# Designing an antibody Fv against Chitinophaga YjbR

The target is the YjbR protein from Chitinophaga: MNLDAYTYLQQVRAIALALPGVTEAPCHGTPGFWVHKKLLGRIKEDGETLAIRTQEREKWMEAAPDIFFITDHYQNYPMMLIHLAKVDQKDLAGLFLAAWKERAPKKLQQAYEEPAKKQKKS

The starting Fv, with its heavy (H:) and light (L:) chains each numbered sequentially: VH: QVQLVQSGAEVKKPGSSVKVSCKASGGIFNKYIISWVRQAPGQGLEWMGRIIPLSGETNYAQKFQGRVTITADESTSTAYMELSSLRSEDTAVYYCASTELPEDIMDDYLEIWGQGTMVTVSS VL: DIQMTQSPSSLSASVGDRVTITCRASQGVYKSVAWYQQKPGKAPKLLIYDANKLHTGVPSRFSGSGSGTDFTFTISSLQPEDIATYYCQQDSTLPVTFGGGTKVEIK

Predicted starting complex, target first:
Amino acid sequence: MNLDAYTYLQQVRAIALALPGVTEAPCHGTPGFWVHKKLLGRIKEDGETLAIRTQEREKWMEAAPDIFFITDHYQNYPMMLIHLAKVDQKDLAGLFLAAWKERAPKKLQQAYEEPAKKQKKS
Amino acid sequence: QVQLVQSGAEVKKPGSSVKVSCKASGGIFNKYIISWVRQAPGQGLEWMGRIIPLSGETNYAQKFQGRVTITADESTSTAYMELSSLRSEDTAVYYCASTELPEDIMDDYLEIWGQGTMVTVSS
Amino acid sequence: DIQMTQSPSSLSASVGDRVTITCRASQGVYKSVAWYQQKPGKAPKLLIYDANKLHTGVPSRFSGSGSGTDFTFTISSLQPEDIATYYCQQDSTLPVTFGGGTKVEIK
Repeated sequence: MNLDAYTYLQQVRAIALALPGVTEAPCHGTPGFWVHKKLLGRIKEDGETLAIRTQEREKWMEAAPDIFFITDHYQNYPMMLIHLAKVDQKDLAGLFLAAWKERAPKKLQQAYEEPAKKQKKS
Repeated sequence: QVQLVQSGAEVKKPGSSVKVSCKASGGIFNKYIISWVRQAPGQGLEWMGRIIPLSGETNYAQKFQGRVTITADESTSTAYMELSSLRSEDTAVYYCASTELPEDIMDDYLEIWGQGTMVTVSS
Repeated sequence: DIQMTQSPSSLSASVGDRVTITCRASQGVYKSVAWYQQKPGKAPKLLIYDANKLHTGVPSRFSGSGSGTDFTFTISSLQPEDIATYYCQQDSTLPVTFGGGTKVEIK
């Protein structure tokens, strides 16, 4: 593993694992990030590309095709590829949050949102 | 459709080890998670662990941690479970079982089962 | 580990009866529950996964329901070939755990 690939992995870990219920486990031999058995994203074999679950890939690919793209393999999956060297960290965090909101069980999402939304006493 | 065929029955002495094989046929071996479940005579089902052959990742039930080793050999489409330091309470039928590993979902329910391997541990 | 408490441990019913088996998880498992049928001397057979989804080739008289901690497995009209032991199983969290089983017999 080169130093750049390790840096990208740590950046993805910092974002993905901060979301409630997200764990890291291999997906087809590379690091994957899961919530309750559903994939949010995986690092590709090159260590520099992330495949992420999204329903909005056309929007992202139009905005920045040099960062966001697909290959033929992903044509029939709701996934998008990201060049980790080029992606803005706020965009990456937003993409993971959107994937998590799509994939996480409703009870888990309610627990995440209730503490953040309500100003309770103390 | 994959089928799982296990090695034959074994009689073992306490303190020894057993290695049970589970050969997959009729499918693509790396598409599956291979799990091991045992059943003592007259008792229920007990999950021991699993392997993801594509990555080699294993997970073991805490009860068996340190005594069980699960491996896979893609070239022969065969998974193995080795249980060491055998005791009389390890007498059981040992099953391998599998489910397909979808790209975007990881499930551990057991779709396809081997026929079982009786392991008897006695002096 | 998540304990799966299955009840009853055994039951007898007549052909044509509705049979209901319950399973309670010691903590929430969402819908990650499967049900298995095991006949004597045979490996278990998957009937239901994800709490309520019928596995391919399983007769429609079998069904499952529930989420969270409380789960139900139903045989709408018991047939002679349904004599077996039935197990629930959670796969929400490793290790996978099974209920204690319910032996179903014909009166």

All structures and binding changes here are computational predictions, not measurements.

## CDR-H3 and the surrounding loops

In the starting design, H:D104 forms salt bridges with target R53 and R103, H:M106 rests against target W34, and H:D108 and L:D91 both pair with target K37. Will H:D104->N + H:M106->W + H:D108->P + L:D91->R let the binder engage the target more strongly?

No, it is predicted to engage far less strongly, so the starting design remains the current lead. The variant cannot be placed reliably on the target. Removing three acids that face basic residues, and making one of those positions positive, probably costs much of the attraction, though no single substitution can be blamed.

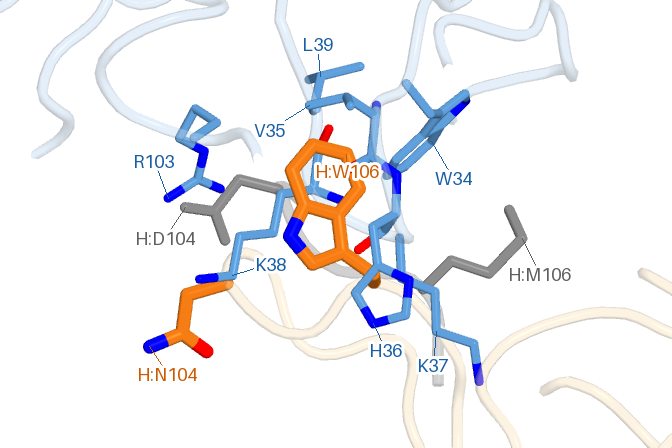
H:M106->W and H:D104->N are overlaid on the starting pose near target W34, K37, L39 and R103, with old side chains gray, new ones orange and target residues blue. In every panel, a dashed line is a polar contact in that particular model; the text counts only contacts that most of the models share.

H:S55 lies against target P26, and H:E103 hydrogen-bonds to target H73. L:Y30 rests on target H36 and P105, while L:S92 grazes target H36 and K37. Can you tell whether H:S55->T + H:E103->Y + L:Y30->F + L:S92->D damages the interface?

Yes, predicted binding suffers. No dependable structure shows why, but trading the acid at H:E103 for a bulky ring may disturb a useful polar contact.

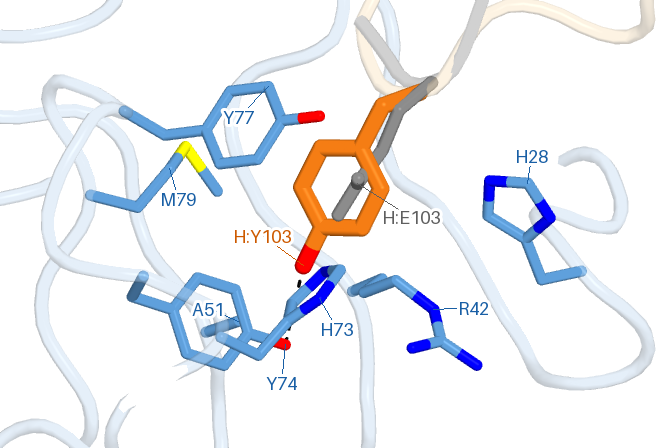
H:E103->Y is shown among target H28, R42, H73, Y74 and Y77.

Besides their side-chain contacts, H:D104 and H:M106 make backbone hydrogen bonds with target L39 and K37, respectively. Between them, H:I105 brushes target W34, K37 and R103, while H:S55 meets target P26. How is binding affected by H:S55->H + H:D104->Y + H:I105->N + H:M106->Y?

Negatively, according to the prediction, and the new contacts are uncertain. Tyrosine cannot replace the salt bridges of H:D104, and two large rings may crowd a stretch where the backbones come close.

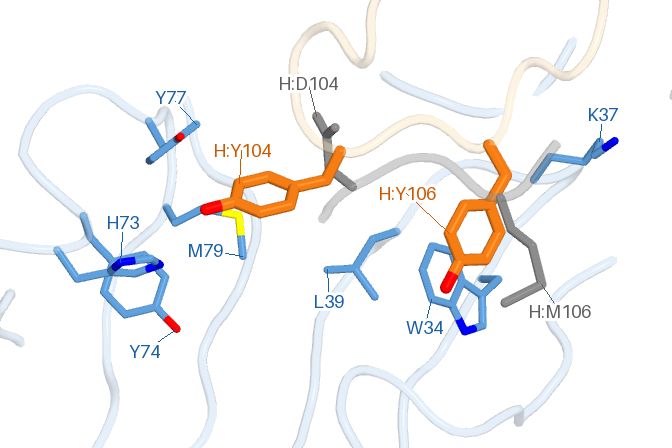
H:D104->Y and H:M106->Y appear with target W34, K37, L39, Y74 and Y77.

H:E103, H:D104, H:M106 and H:D108 together reach target H73, R53, R103, W34 and K37. Is binding lost with H:E103->G + H:D104->G + H:M106->Q + H:D108->G?

Yes, computed binding declines sharply, and no trustworthy arrangement emerges. The glycines strip away three acidic side chains and probably loosen the loop, making its bound shape more costly to adopt.

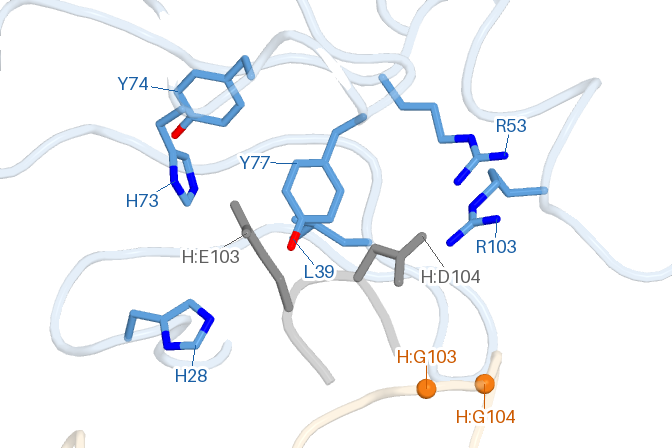
H:D104->G and H:E103->G are overlaid on the starting pose beside target L39, R53, H73 and R103.

## The light-chain loops

L:K31 makes no lasting contact with the target. If you need a binder at least as good as the current lead, does L:K31->D clear that bar?

No, its predicted binding falls short, and the substitution is set aside. The variant's position on the target is unresolved, so contacts do not explain the decline in this background.

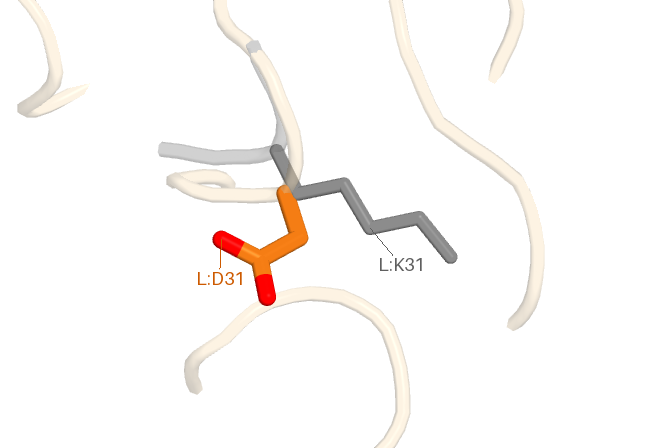
L:K31->D is shown with no target residue close enough to draw.

L:D91 holds target K37 through a salt bridge and a backbone hydrogen bond. Nearby, L:Y30 leans on target H36 and P105 and L:S92 skims target H36 and K37, while H:S55 touches target P26. Would you say H:S55->Y + L:Y30->W + L:D91->M + L:S92->Y hurts or helps binding?

It hurts modelled binding badly, leaving no clear binding geometry. Plausibly, target K37 loses an acidic partner just as larger rings crowd its surroundings.

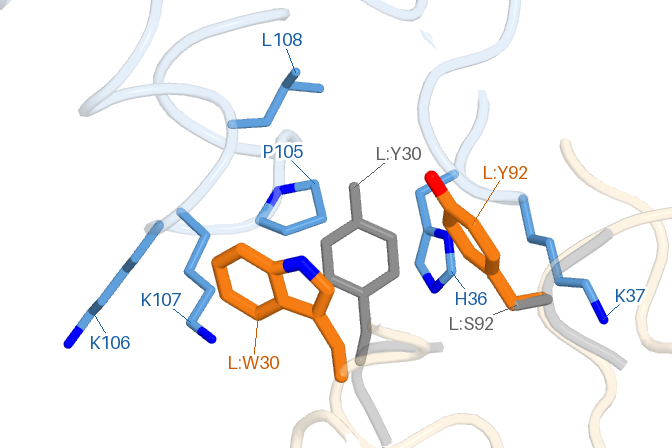
L:Y30->W and L:S92->Y are overlaid on the starting pose near target H36, K37 and P105.

## The margins of the interface

H:P102 sits in CDR-H3, just before the acidic pair H:E103 and H:D104, and has no consistent target contact. Will H:P102->Q let the binder engage the target more strongly?

Yes, it is predicted to engage more strongly, and this variant becomes the current lead. The glutamine itself only brushes target H28, but contacts shift elsewhere. H:D107 replaces H:D108 as a salt-bridge partner of target K37, L:S32 gains a hydrogen bond to that lysine, and L:S92 gains one to target H36. Meanwhile, H:L54 eases away from target H28, and H:E103 loses its bond to target H73. Proline restricts the backbone, so removing it may let the loop settle more favorably overall.

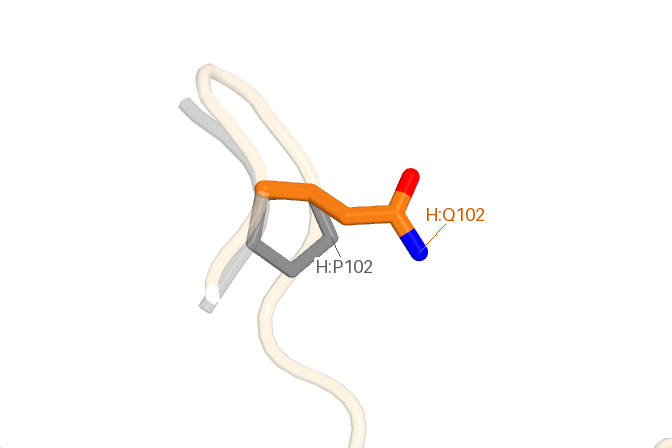
H:P102->Q is shown with no target residue within drawing distance.

With H:Q102 in place, L:K31 still has no regular partner on the target. Can you tell whether L:K31->D damages this interface?

No, here it is expected to benefit binding, and the current lead now carries both substitutions. The aspartate lightly touches target H36, and L:D50 gains a salt bridge with target K37. A negative charge may suit this basic region, but apparently only in the right loop context, since the same substitution is unfavorable alongside H:P102.

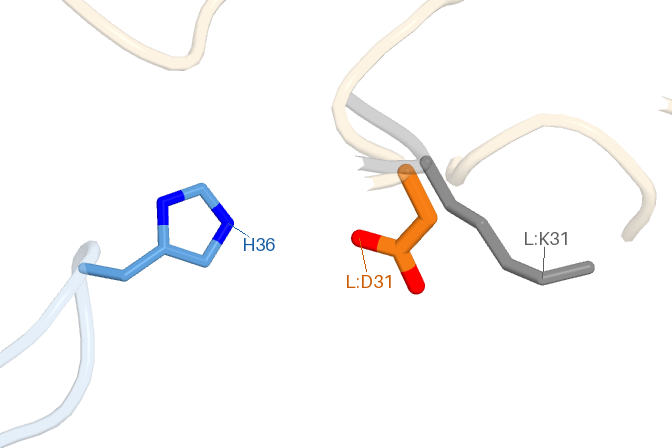
L:K31->D is shown beside target H36.

H:I105 makes only glancing contact with target W34, K37, K38 and R103. How is binding affected by H:I105->V?

It isn't, really: predicted binding is about the same, and the current lead keeps isoleucine. Valine grazes the same residues, suggesting that the extra carbon of isoleucine adds little. The bridge between L:D50 and target K37 disappears without evident cost.

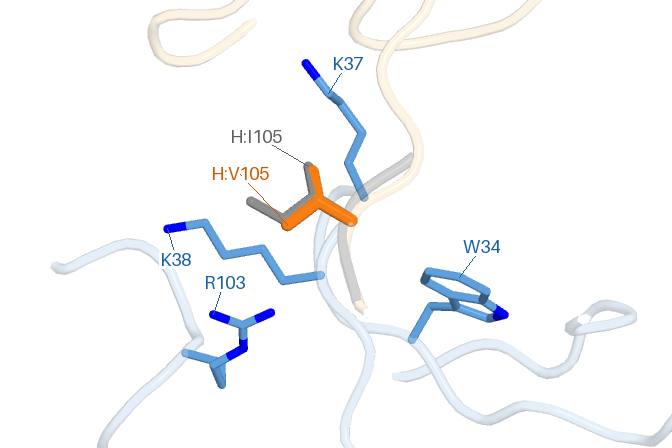
H:I105->V is shown among target W34, K37, K38 and R103.

## Contacts across both chains

In the current lead, H:L54 skims target H28, and H:D104 pairs with target R53 and R103. L:Y30 lies against target H36 and P105, and L:D50 pairs with target K37. Is binding lost with H:L54->W + H:D104->N + L:Y30->K + L:D50->P?

Yes, predicted binding declines steeply, and the variant has no reliable placement. Removing two acids and adding a lysine probably works against this positively charged surface, although the lost tyrosine ring or the new proline and tryptophan could also contribute.

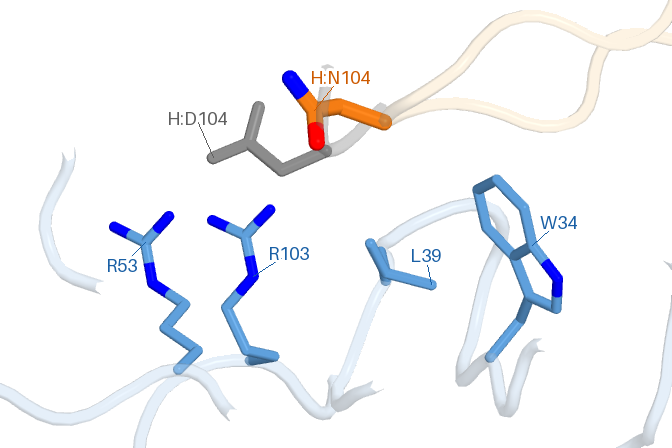
H:D104->N is shown with target W34, L39, R53 and R103.

H:E103 now rests against target Y77. L:V29 grazes target H36, L:S32 hydrogen-bonds to target H36 and K37, and L:S92 bonds to the same histidine. Does H:E103->D + L:V29->T + L:S32->G + L:S92->D give a binder at least as good as the current lead?

No, it falls far short in computed binding, with contacts too uncertain to describe. Losing both serine hydroxyls and shortening H:E103 may be responsible. The variant is more negative overall, so charge alone appears insufficient.

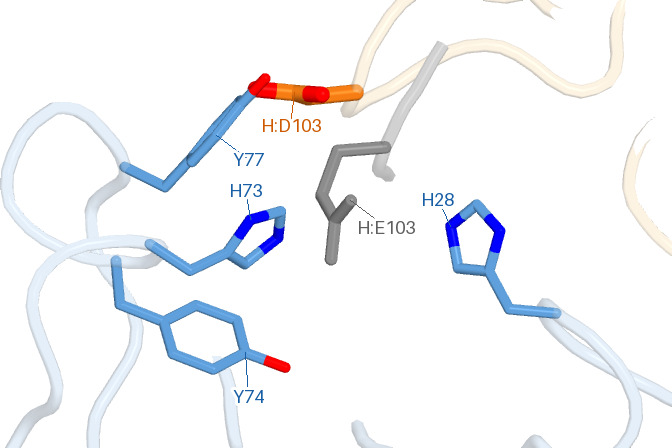
H:E103->D is overlaid on the current lead's pose near target H28, H73, Y74 and Y77.

## Along the heavy-chain loops

H:L101, in CDR-H3, makes light contact with target H28. Does H:L101->N hurt or help binding?

It hurts, by the prediction. Asparagine keeps no stable target contact, and L:D50 loses its bridge to target K37. That bridge also disappears harmlessly with H:I105->V, so the lost touch on target H28, or altered support for the loop, seems a likelier cause.

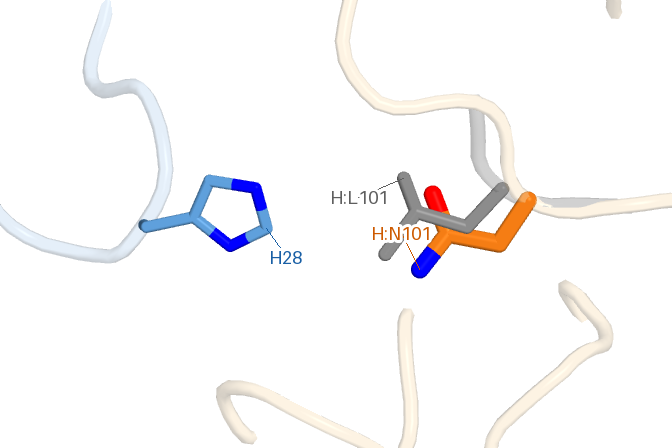
H:L101->N is shown near target H28.

H:D104 makes salt bridges with target R53 and R103, plus backbone hydrogen bonds involving target L39 and R103. Will H:D104->E let the binder engage the target more strongly?

No, it is expected to engage less strongly, so aspartate stays. Glutamate keeps the backbone bonds and the bridge to target R53 but loses the bridge to target R103. Its extra methylene probably moves the charge out of position to serve both arginines.

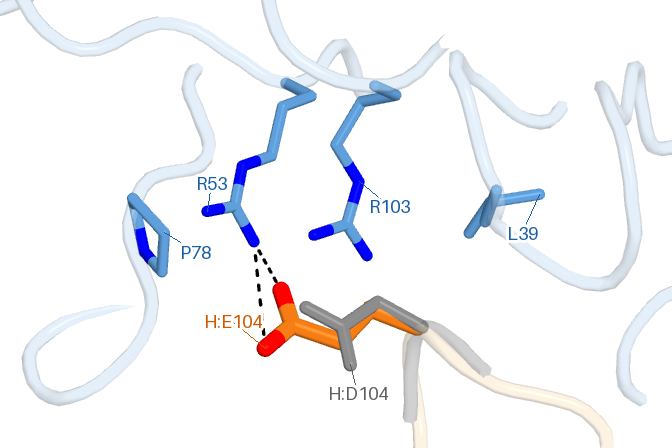
H:D104->E is shown with target L39, R53, P78 and R103.

H:F29 in CDR-H1 and H:T99 in CDR-H3 have no persistent target contacts. H:L101 brushes target H28, and H:I105 skims target W34, K37, K38 and R103. Can you tell whether H:F29->L + H:T99->V + H:L101->D + H:I105->V damages the interface?

No, predicted binding benefits, and this variant becomes the current lead. H:D101 hydrogen-bonds to target H28 and H:V105 settles against target K38, while H:L29 and H:V99 find no lasting partners. H:E103 gains a salt bridge with target R42, and both it and H:L54 close in on target H28, although H:E57 loses its packing against target P26.

Aspartate may succeed at H:101 where asparagine does not because a carboxylate is a stronger hydrogen-bond acceptor for histidine. However, the four substitutions arrive together, and only H:I105->V is tested alone, with no clear effect, so none can take individual credit.

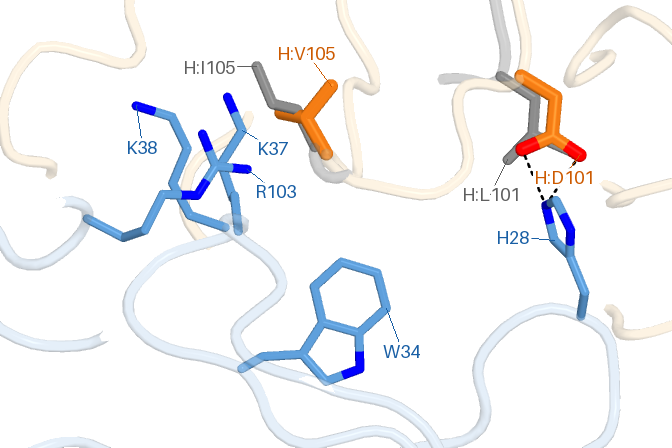
H:I105->V and H:L101->D are shown with target H28, W34, K37, K38 and R103.

## The whole interface

The best design overall carries H:F29->L + H:T99->V + H:L101->D + H:P102->Q + H:I105->V + L:K31->D. It is predicted to bind far better than the start, with moderate confidence in the modelled interface.

Its sequence is: VH: QVQLVQSGAEVKKPGSSVKVSCKASGGILNKYIISWVRQAPGQGLEWMGRIIPLSGETNYAQKFQGRVTITADESTSTAYMELSSLRSEDTAVYYCASVEDQEDVMDDYLEIWGQGTMVTVSS VL: DIQMTQSPSSLSASVGDRVTITCRASQGVYDSVAWYQQKPGKAPKLLIYDANKLHTGVPSRFSGSGSGTDFTFTISSLQPEDIATYYCQQDSTLPVTFGGGTKVEIK

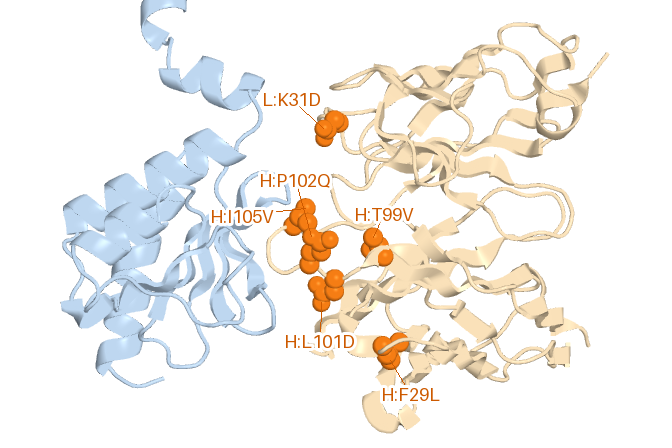
The whole final complex shows the target in pale blue and the binder in pale orange, with side chains that differ from the start as orange spheres.

The predictions favor an acidic CDR-H3 with precisely placed charges. The clearest case is H:D104, where aspartate reaches both target R53 and R103 and outperforms glutamate. H:E103 pairs with target R42 and hydrogen-bonds to target H73 and Y74, H:D101 bonds to target H28, and H:D107 and L:D91 share target K37.

Around these charges, the favored design uses nonpolar or aromatic side chains: H:M106 against target W34, H:V105 against target K38, H:L54 against target H28, and L:Y30 against target H36 and P105. The small, polar L:S32 bonds to target H36 and K37, and the CDR-H3 backbone pairs with target K37 and L39. Glutamine is preferred to proline at H:102, and aspartate at L:31 is favored only once that glutamine is present.

The predictions argue against lengthening H:D104 or placing asparagine at H:101. On the less direct evidence of combined substitutions, they also discourage removing the acids that face target arginines and lysines, adding positive charge or bulky rings near target K37, filling CDR-H3 with glycine, and giving up the light chain's hydrogen-bonding serines.